# Mutating a minibinder against a Penicillium DUF7770 protein

The starting design is a 64-residue minibinder that rests two helices and two loops against the strands and loops of a DUF7770 domain-containing protein from Penicillium. No binding measurements enter this account: every structure and effect is a prediction.

Target, possibly one domain of the protein: MSGFQPVHYVPASRQAQILAMPVKRILAVPHRKAGGTNHWCLYLSSSPASSVRIDCQPSHTVPSSVLRGGSKANLIISELPYEISTDAQAQFILDVAPGLSVGQVWGEFTRYGRHKYEFDAMGVGCRCWTTDQINLLYQLQFVGNASQVAAAKAGILKLWPDQTPLPLDQGAYYQ

Starting design: MIEIDLEELKRDDDTNITLFVRAKNELAKKGISSESKKYLEDFLSDNPDPTLEQVKEVIKKVLQ

Predicted starting complex, target first:
């Protein structure tokens, strides 16, 4: 697929402002179940009334190149007038290094190819993607609290709100 | 016959793009044509800040 652009800013006209937003904390959040599982997003919060959500979604429309029968992800980066969605079923706070911006986080994600992701044929893979980014954030010391990292990763291995265990899904990164 | 109900699909704090992506995912799961899949993906690429009415119209066209 020549010309596929996985990354979408919402609103697109505010891309520069979105990337310039300071990050005061990061939250990993499972949303109300659809199809039996939670969809996880990362929220880069600047205040209780302002955040940028990074949402890794299966396109279902752009075929995978690595996973058989899967689809390439859209990455939707949204400026929001709240910290986390009212659909949130839990939240896992990751304390951040001082002076962090959305652009620094997203810049490292793109440098490591984290925007080039694929979901399997069932449209599953957001929990693996979220775990990968939490690990990268810790590796880079953008988040430094190992207990918070462990709690978030343990939370990803459960369904919410009932906390039933669910083994990690798998996705893939493409070039 | 493929059908979706946007009112049941919409969540209170959805952006119009989030609603569109949710609807696109449901339509794809229900087995729309390759042409319809491309049409929906092109809409996403071409319309970065769609109105709710634009979302409704593009979904309606795919269901015709």
């Amino acid at each position: 697929m020549s010309g596929f652009q996985p990354v979408h800013y919402v609103p697109a006209s505010r891309q520069a402002q979105i990337l310039a937003m300071p990050v005061k904390r990061i939250l990993a959040v499972p949303h109300r179940k659809a199809g039996g599982t939670n969809h996880w997003c990362l929220y880069l919060s600047s205040s209780p009334a302002s955040s940028v959500r990074i949402d890794c979604q299966p396109s279902h429309t752009v075929p995978s190149s690595v996973l058989r029968g899967g689809s390439k992800a859209n990455l939707i980066i949204s400026e929001l007038p709240y910290e986390i969605s009212t659909d949130a079923q839990a939240q896992f706070i990751l304390d951040v290094a001082p002076g962090l911006s959305v652009g620094q986080v997203w810049g490292e994600f793109t440098r490591y190819g984290r925007h080039k992701y694929e979901f399997d044929a069932m449209g599953v893979g957001c929990r693996c993607w979220t775990t990968d980014q939490i690990n990268l954030l810790y590796q880079l010391q953008f988040v430094g609290n190992a207990s918070q990292v462990a709690a978030a990763k343990a939370g990803i291995l459960k369904l919410w709100p009932d906390q039933t265990p669910l083994p990690l899904d798998q996705g893939a990164y493409y070039q | 016959m493929i059908e979706i109900d946007l009112e049941e699909l919409k969540r209170d704090d959805d952006t119009n793009i989030t609603l569109f992506v949710r609807a696109k995912n449901e339509l794809a799961k229900k087995g729309i044509s390759s042409e319809s899949k491309k049409y929906l993906e092109d809409f996403l690429s071409d319309n970065p800040d769609p109105t709710l009415e634009q979302v409704k119209e593009v979904i309606k066209k795919v269901l015709q």

The binder's loop before helix 1 reaches target residues 82–87, where R11 forms a salt bridge with target D87. Helix 1 crosses target V10, I76 and Q57 to reach target H60. Helix 2 meets target T61, V62 and H8, and the following loop lies against target P11 and A12.

Residues belong to the binder unless marked as the target's. Each mutant is made from, and compared with, the running best, initially the starting design.

## E41→A + L44→R

What do alanine and arginine do at these helix 2 positions?

Result: Predicted binding is much weaker. E41 hydrogen-bonds to target T61 and touches target V62, while L44 rests on target H8. Alanine cannot form that bond, and arginine brings charge to a packing contact. The mutant has no reliable placement, and either mutation could be responsible.

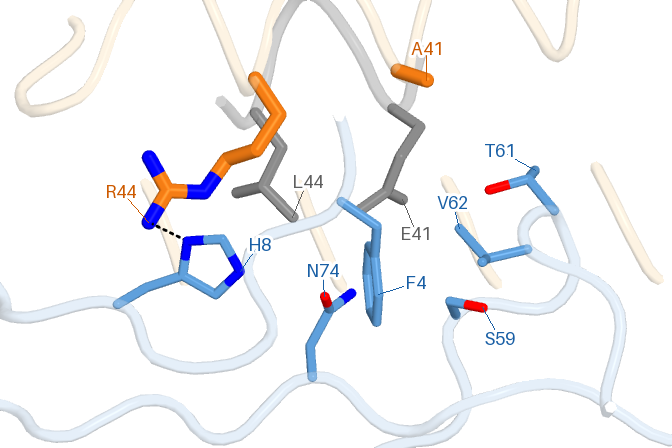
E41→A + L44→R near target H8, T61 and V62, with old side chains gray, new ones orange and target residues blue. Throughout, dashed lines are the polar contacts of just the one model drawn; the text counts only contacts that most of the models share.

## L44→I

How does leucine's isomer compare?

Result: It is expected to hurt, and the pose becomes uncertain. Isoleucine is similarly hydrophobic but branches closer to the backbone, suggesting that the contact with target H8 depends on shape.

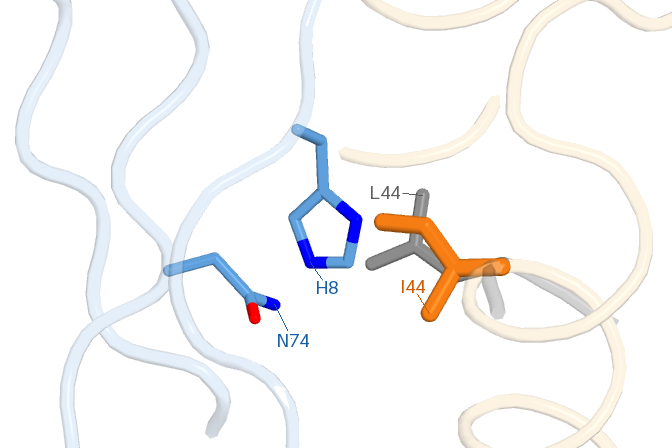
L44→I beside target H8 and N74.

## D49→Y

What happens with an aromatic ring in the loop after helix 2?

Result: Predicted binding is far weaker. D49 lies against target P11 and hydrogen-bonds to the backbone of target A12. Tyrosine is bulkier and uncharged, and may suit that backbone poorly, though no dependable pose shows its contacts.

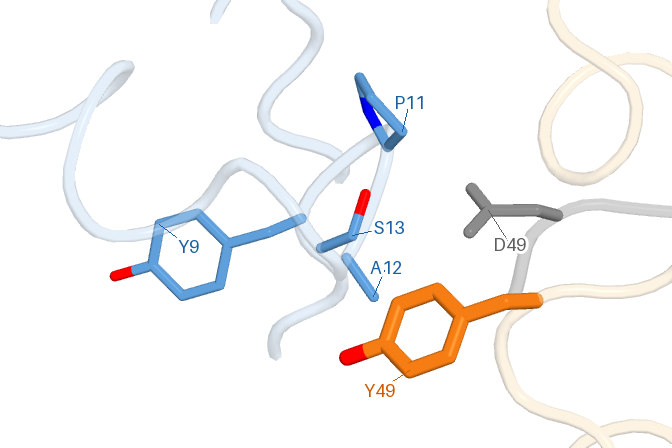
D49→Y near target P11, A12 and S13.

## D13→E + L44→M

What follows when both side chains grow longer?

Result: The pair is expected to hurt. D13 hydrogen-bonds with target Y82, S85 and T86, an arrangement that glutamate's extra carbon could disturb. Methionine replaces the branched leucine at target H8 with a flexible chain. The complex is too uncertain to separate these effects.

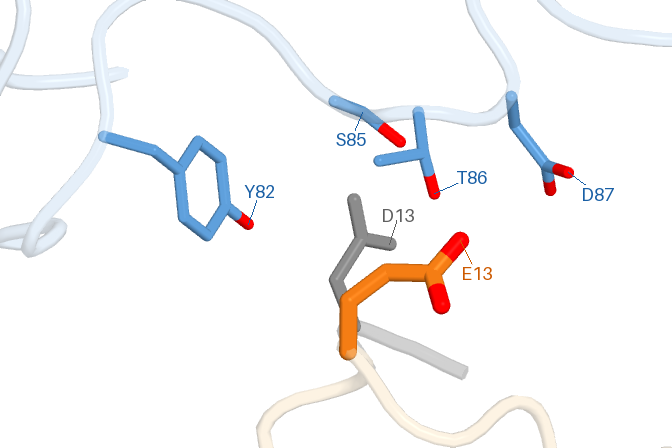
D13→E near target Y82, S85 and T86, with the mutant overlaid on the earlier pose.

## D13→H

How does histidine fare in the loop before helix 1?

Result: Predicted binding is weaker, with no settled pose. Histidine can form hydrogen bonds, but its larger, mostly neutral ring probably cannot reproduce aspartate's fit beside target S85 and T86.

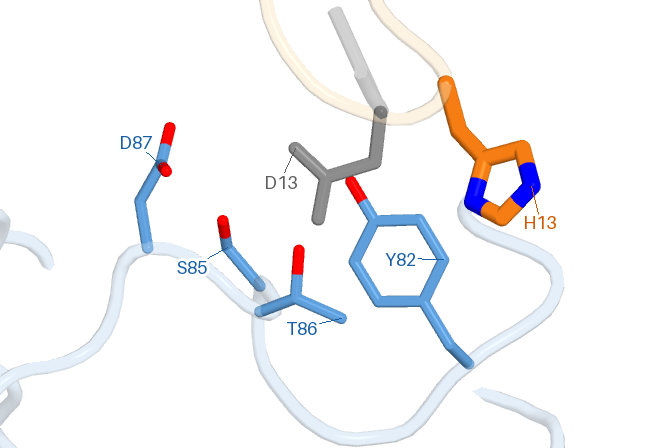
D13→H beside target Y82, S85, T86 and D87.

## D49→N

What is the effect of exchanging this acid for its amide?

Result: It is expected to hurt greatly, leaving the binder's position unclear. Asparagine keeps aspartate's size but loses the charge and turns an acceptor into a donor. This suggests that a carboxylate suits the backbone around target A12, although the contacts alone do not explain so large a loss.

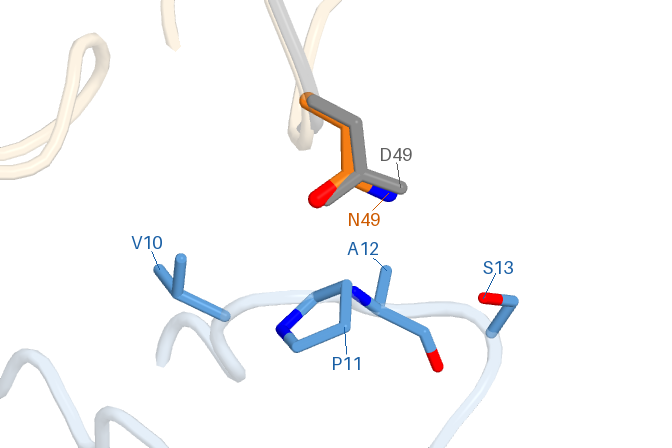
D49→N near target P11, A12 and S13.

## K37→Y + E41→Q

What happens when helix 2 gives up two charges?

Result: Predicted binding is much weaker. Both original residues meet target T61, K37 by packing and E41 by hydrogen bonding. A rigid tyrosine might crowd the site, or glutamine might be a poorer partner; no trustworthy pose distinguishes these possibilities.

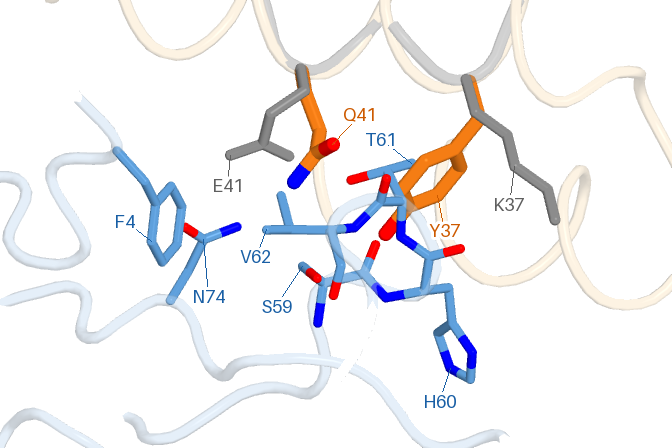
K37→Y + E41→Q around target T61 and V62, superimposed on the earlier pose.

## I17→R + A28→R

How does helix 1 respond to two arginines?

Result: They are expected to hurt badly. I17 sits on the hydrophobic target residues V10 and I76, and the small A28 touches target H60. A long, charged side chain could disrupt either contact, and the mutant finds no convincing placement.

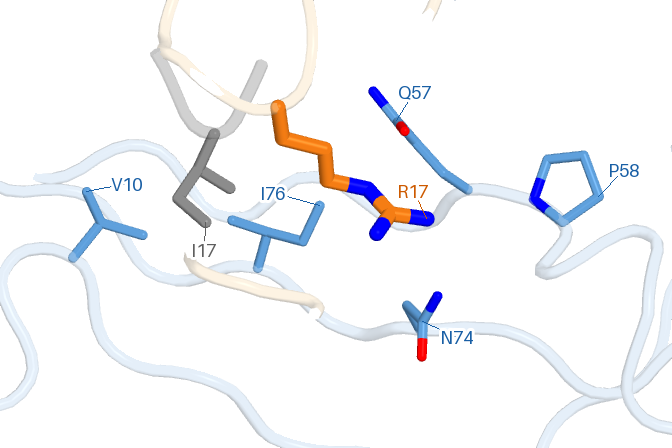
I17→R near target V10 and I76.

## T15→N + D49→E

What comes of a polar substitution in each interface loop?

Result: Predicted binding is much stronger, and this mutant becomes the running best. T15 only grazes target L80, whereas N15 rests on target V10 and hydrogen-bonds to target S78. E49 preserves the contacts with target P11 and A12 and adds hydrogen bonds to the backbone and side chain of target S13, plausibly through its longer reach.

Elsewhere, K24 gains hydrogen bonds to target T61 and N74, and D13 gains one to target Y82. D13 loses its bond to target T86, as does N25 to target Q57. Both mutations add contacts, so neither takes sole credit.

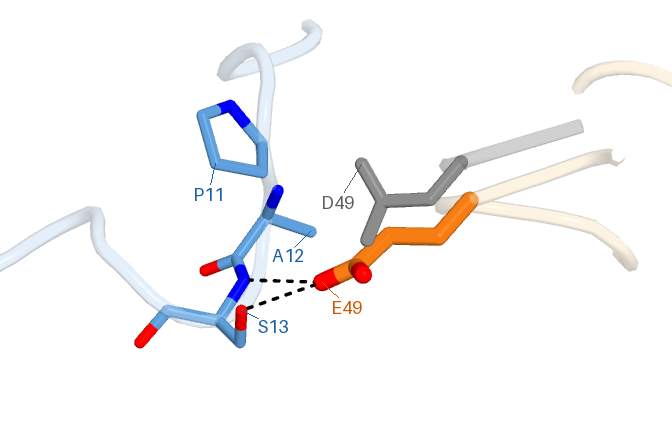
D49→E beside target P11, A12 and S13.

## E41→L + E49→Q

What if both glutamates become neutral?

Result: Predicted binding is far weaker, and the pose is unresolved. Leucine cannot hydrogen-bond to target T61, and glutamine removes the carboxylate beside target A12 and S13. The loss is consistent with D49→N, but E41→L may contribute too.

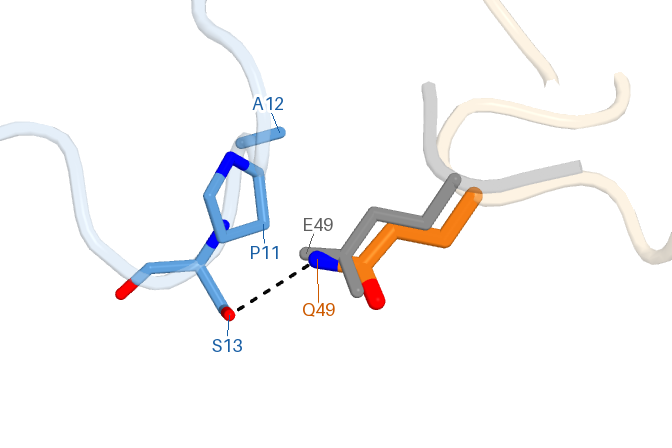
E49→Q near target P11, A12 and S13.

## K24→R + P48→F

How do larger residues fare in helix 1 and the later loop?

Result: This combination is expected to hurt considerably. K24 hydrogen-bonds to target T61, N74 and the backbone of target S59, where arginine's broad tip may not fit. Phenylalanine adds bulk beside target A12 and removes proline's restraint on the loop. With no credible pose, both explanations remain tentative.

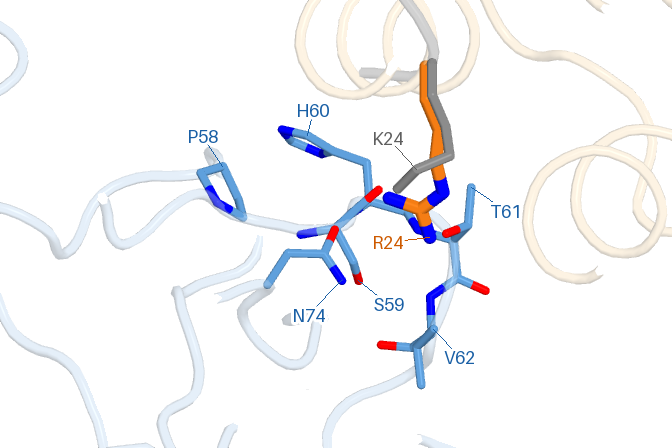
K24→R among target S59, T61 and N74, with the mutant placed on the earlier pose.

## D13→S + I17→A

What does shrinking these two side chains do?

Result: Predicted binding is much weaker, and the binder cannot be placed with confidence. Serine removes a charge near the like-charged target D87, but may fall short of D13's partners, target Y82 and S85. Alanine offers less hydrophobic surface to target V10 and I76. Either loss could matter.

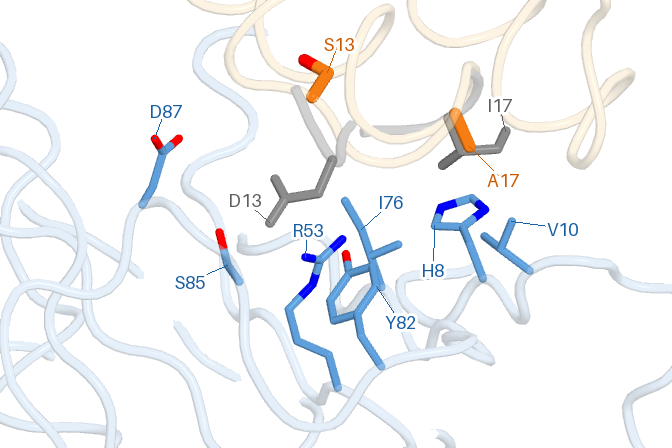
D13→S + I17→A near target V10, I76, Y82 and S85, overlaid on the earlier pose.

## T18→L + N25→G

What happens when one helix 1 residue grows and another loses its side chain?

Result: The pair is expected to help and is carried forward. In the running best, T18 only skims the target's strands; L18 settles against target Q57 and I76. G25 gives up asparagine's contact with target H60 and its hydrogen bond to the backbone of target P58. Meanwhile, D13 leaves target Y82 and forms a salt bridge with target R53. Leucine's added packing is a plausible benefit, but neither mutation is tested alone.

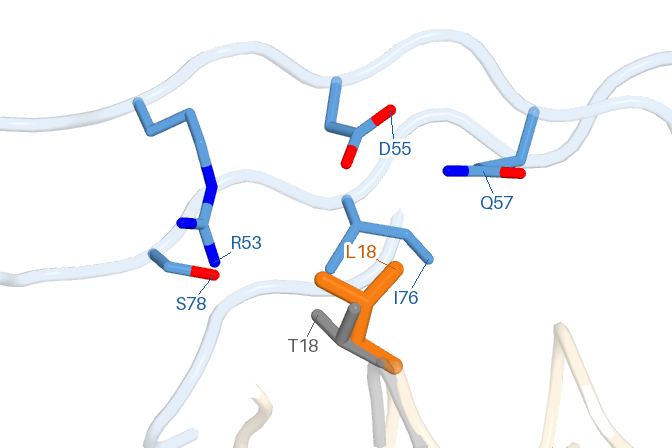
T18→L near target R53, Q57 and I76.

## A28→E + E49→Q

What if helix 1 gains an acid while the later loop loses one?

Result: Predicted binding is far weaker, with no clear pose. Net charge is unchanged, so local chemistry probably matters: glutamate may crowd target H60, while glutamine again removes the carboxylate at target A12 and S13.

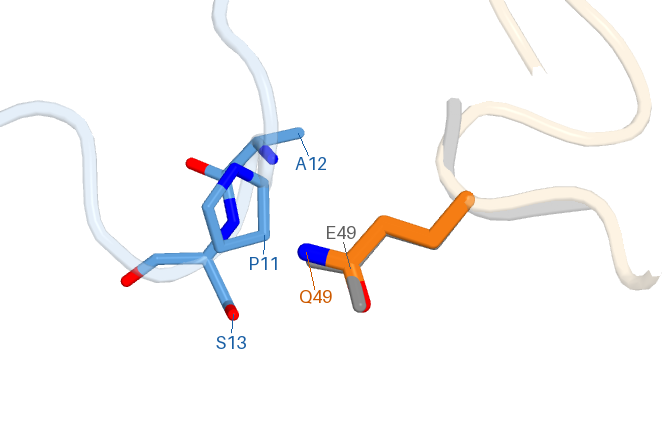
E49→Q beside target P11, A12 and S13, superimposed on the earlier pose.

## L44→T

How does a small polar residue do in helix 2?

Result: It is expected to hurt severely. Leucine lies against target H8, which threonine scarcely reaches. I17, A28 and E41 also lose packing against target V10, H60 and T61, respectively. New contacts from L40 to target T61 and E41 to target F4 apparently do not compensate. Leucine's size and shape may help seat the whole binder.

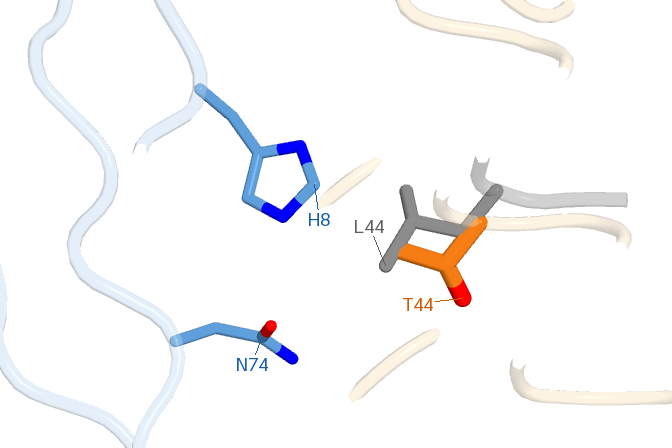
L44→T near target H8 and N74.

## K37→E + E49→D

What follows from reversing one charge and shortening an acid?

Result: Predicted binding is weaker. E37 still touches target T61. D49 keeps the backbone hydrogen bonds to target A12 and S13, but misses the latter's side chain. D13 also loses its salt bridge with target R53, while V21 and E41 lose packing on target Q57 and T61. Glutamate's reach may be useful at 49, though K37→E confounds the comparison.

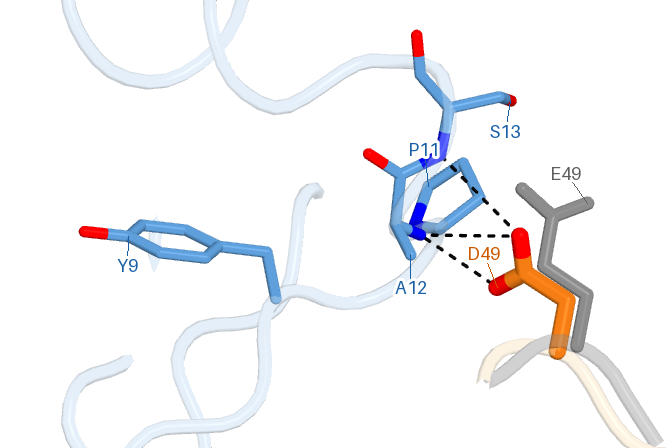
E49→D beside target P11, A12 and S13.

## D13→L + P48→W

How do hydrophobic replacements fare in the two loops?

Result: They are expected to hurt greatly. Leucine cannot keep D13's salt bridge with target R53 or its hydrogen bond to target S85. Tryptophan adds a large ring where P48 only brushes target A12. The pose is unreliable, and the cause is not isolated.

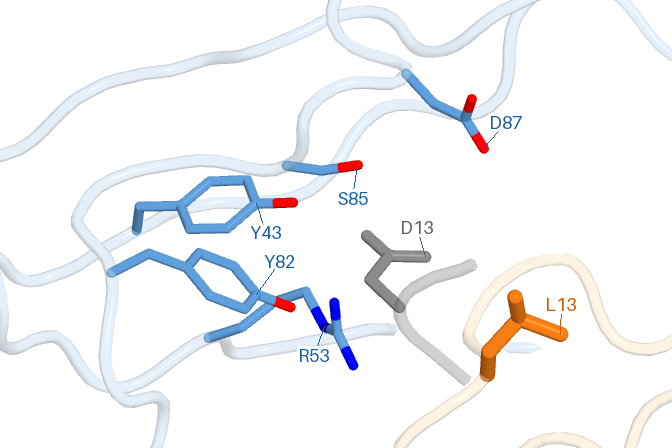
D13→L near target R53, S85 and D87, with the mutant placed on the earlier pose.

## K29→R

What does exchanging one basic residue for another do in helix 1?

Result: Predicted binding is stronger, making this the running best. Lysine simply rests against target H60; arginine keeps that contact and adds a hydrogen bond, a likely source of the gain.

Farther away, R11 now touches target R32. D13 loses its salt bridge with target R53 but regains contact with target Y82 and a hydrogen bond to the backbone of target T86. E41 loses packing on target T61.

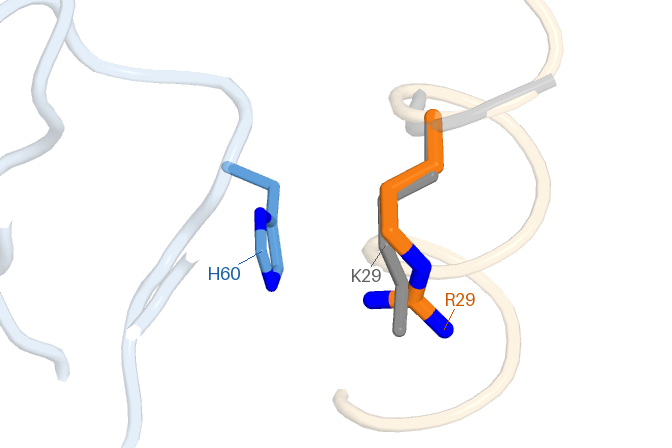
K29→R beside target H60.

## K37→I + L44→F

What happens with isoleucine and phenylalanine on helix 2?

Result: Predicted binding is much weaker, and no dependable complex emerges. Isoleucine replaces the flexible, charged lysine at target T61 with a shorter hydrophobic group. Phenylalanine could in principle stack on target H8, but may not fit leucine's space. Their individual effects are unknown.

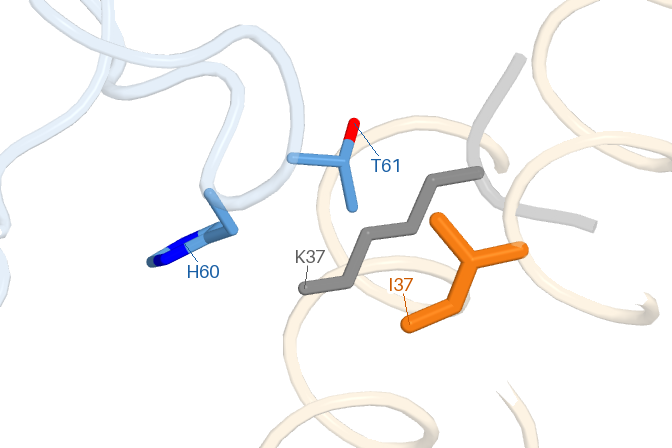
K37→I near target H60 and T61.

## The best design

The best design carries T15→N + T18→L + N25→G + K29→R + D49→E. Its interface is confidently modelled, and its predicted binding is much stronger than that of the starting design.

Final design: MIEIDLEELKRDDDNNILLFVRAKGELARKGISSESKKYLEDFLSDNPEPTLEQVKEVIKKVLQ

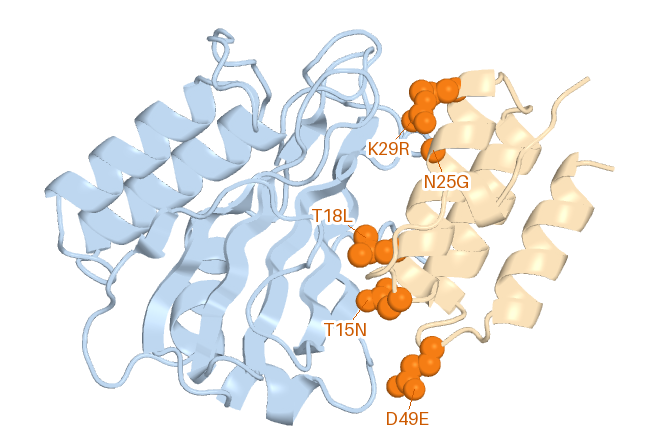
The final complex, with the target pale blue, the binder pale orange and side chains that differ from the start as orange spheres.

## What this target wants

The clearest preferences come from single mutations. The predictions favor leucine at 44 against target H8, aspartate at 13 beside target Y82, S85 and T86, and arginine at 29 to hydrogen-bond with target H60. They also favor an acid at 49 against target residues 11–13, probably glutamate for its reach.

Paired mutations give less certain support to asparagine at 15 for target S78, isoleucine at 17 for target V10 and I76, and leucine at 18 for target Q57, accompanied by glycine at 25. They also favor keeping K24, K37 and E41 around target T61, the small A28 at target H60, and P48 in the loop. R11, salt-bridged to target D87, and V21, resting on target Q57, contribute contacts but are never varied.

The predictions argue against neutralizing position 49, replacing D13 or L44, and putting large aromatic rings at 48 or 49. Chemical similarity is no guarantee here: even L44→I and D49→N are expected to hurt.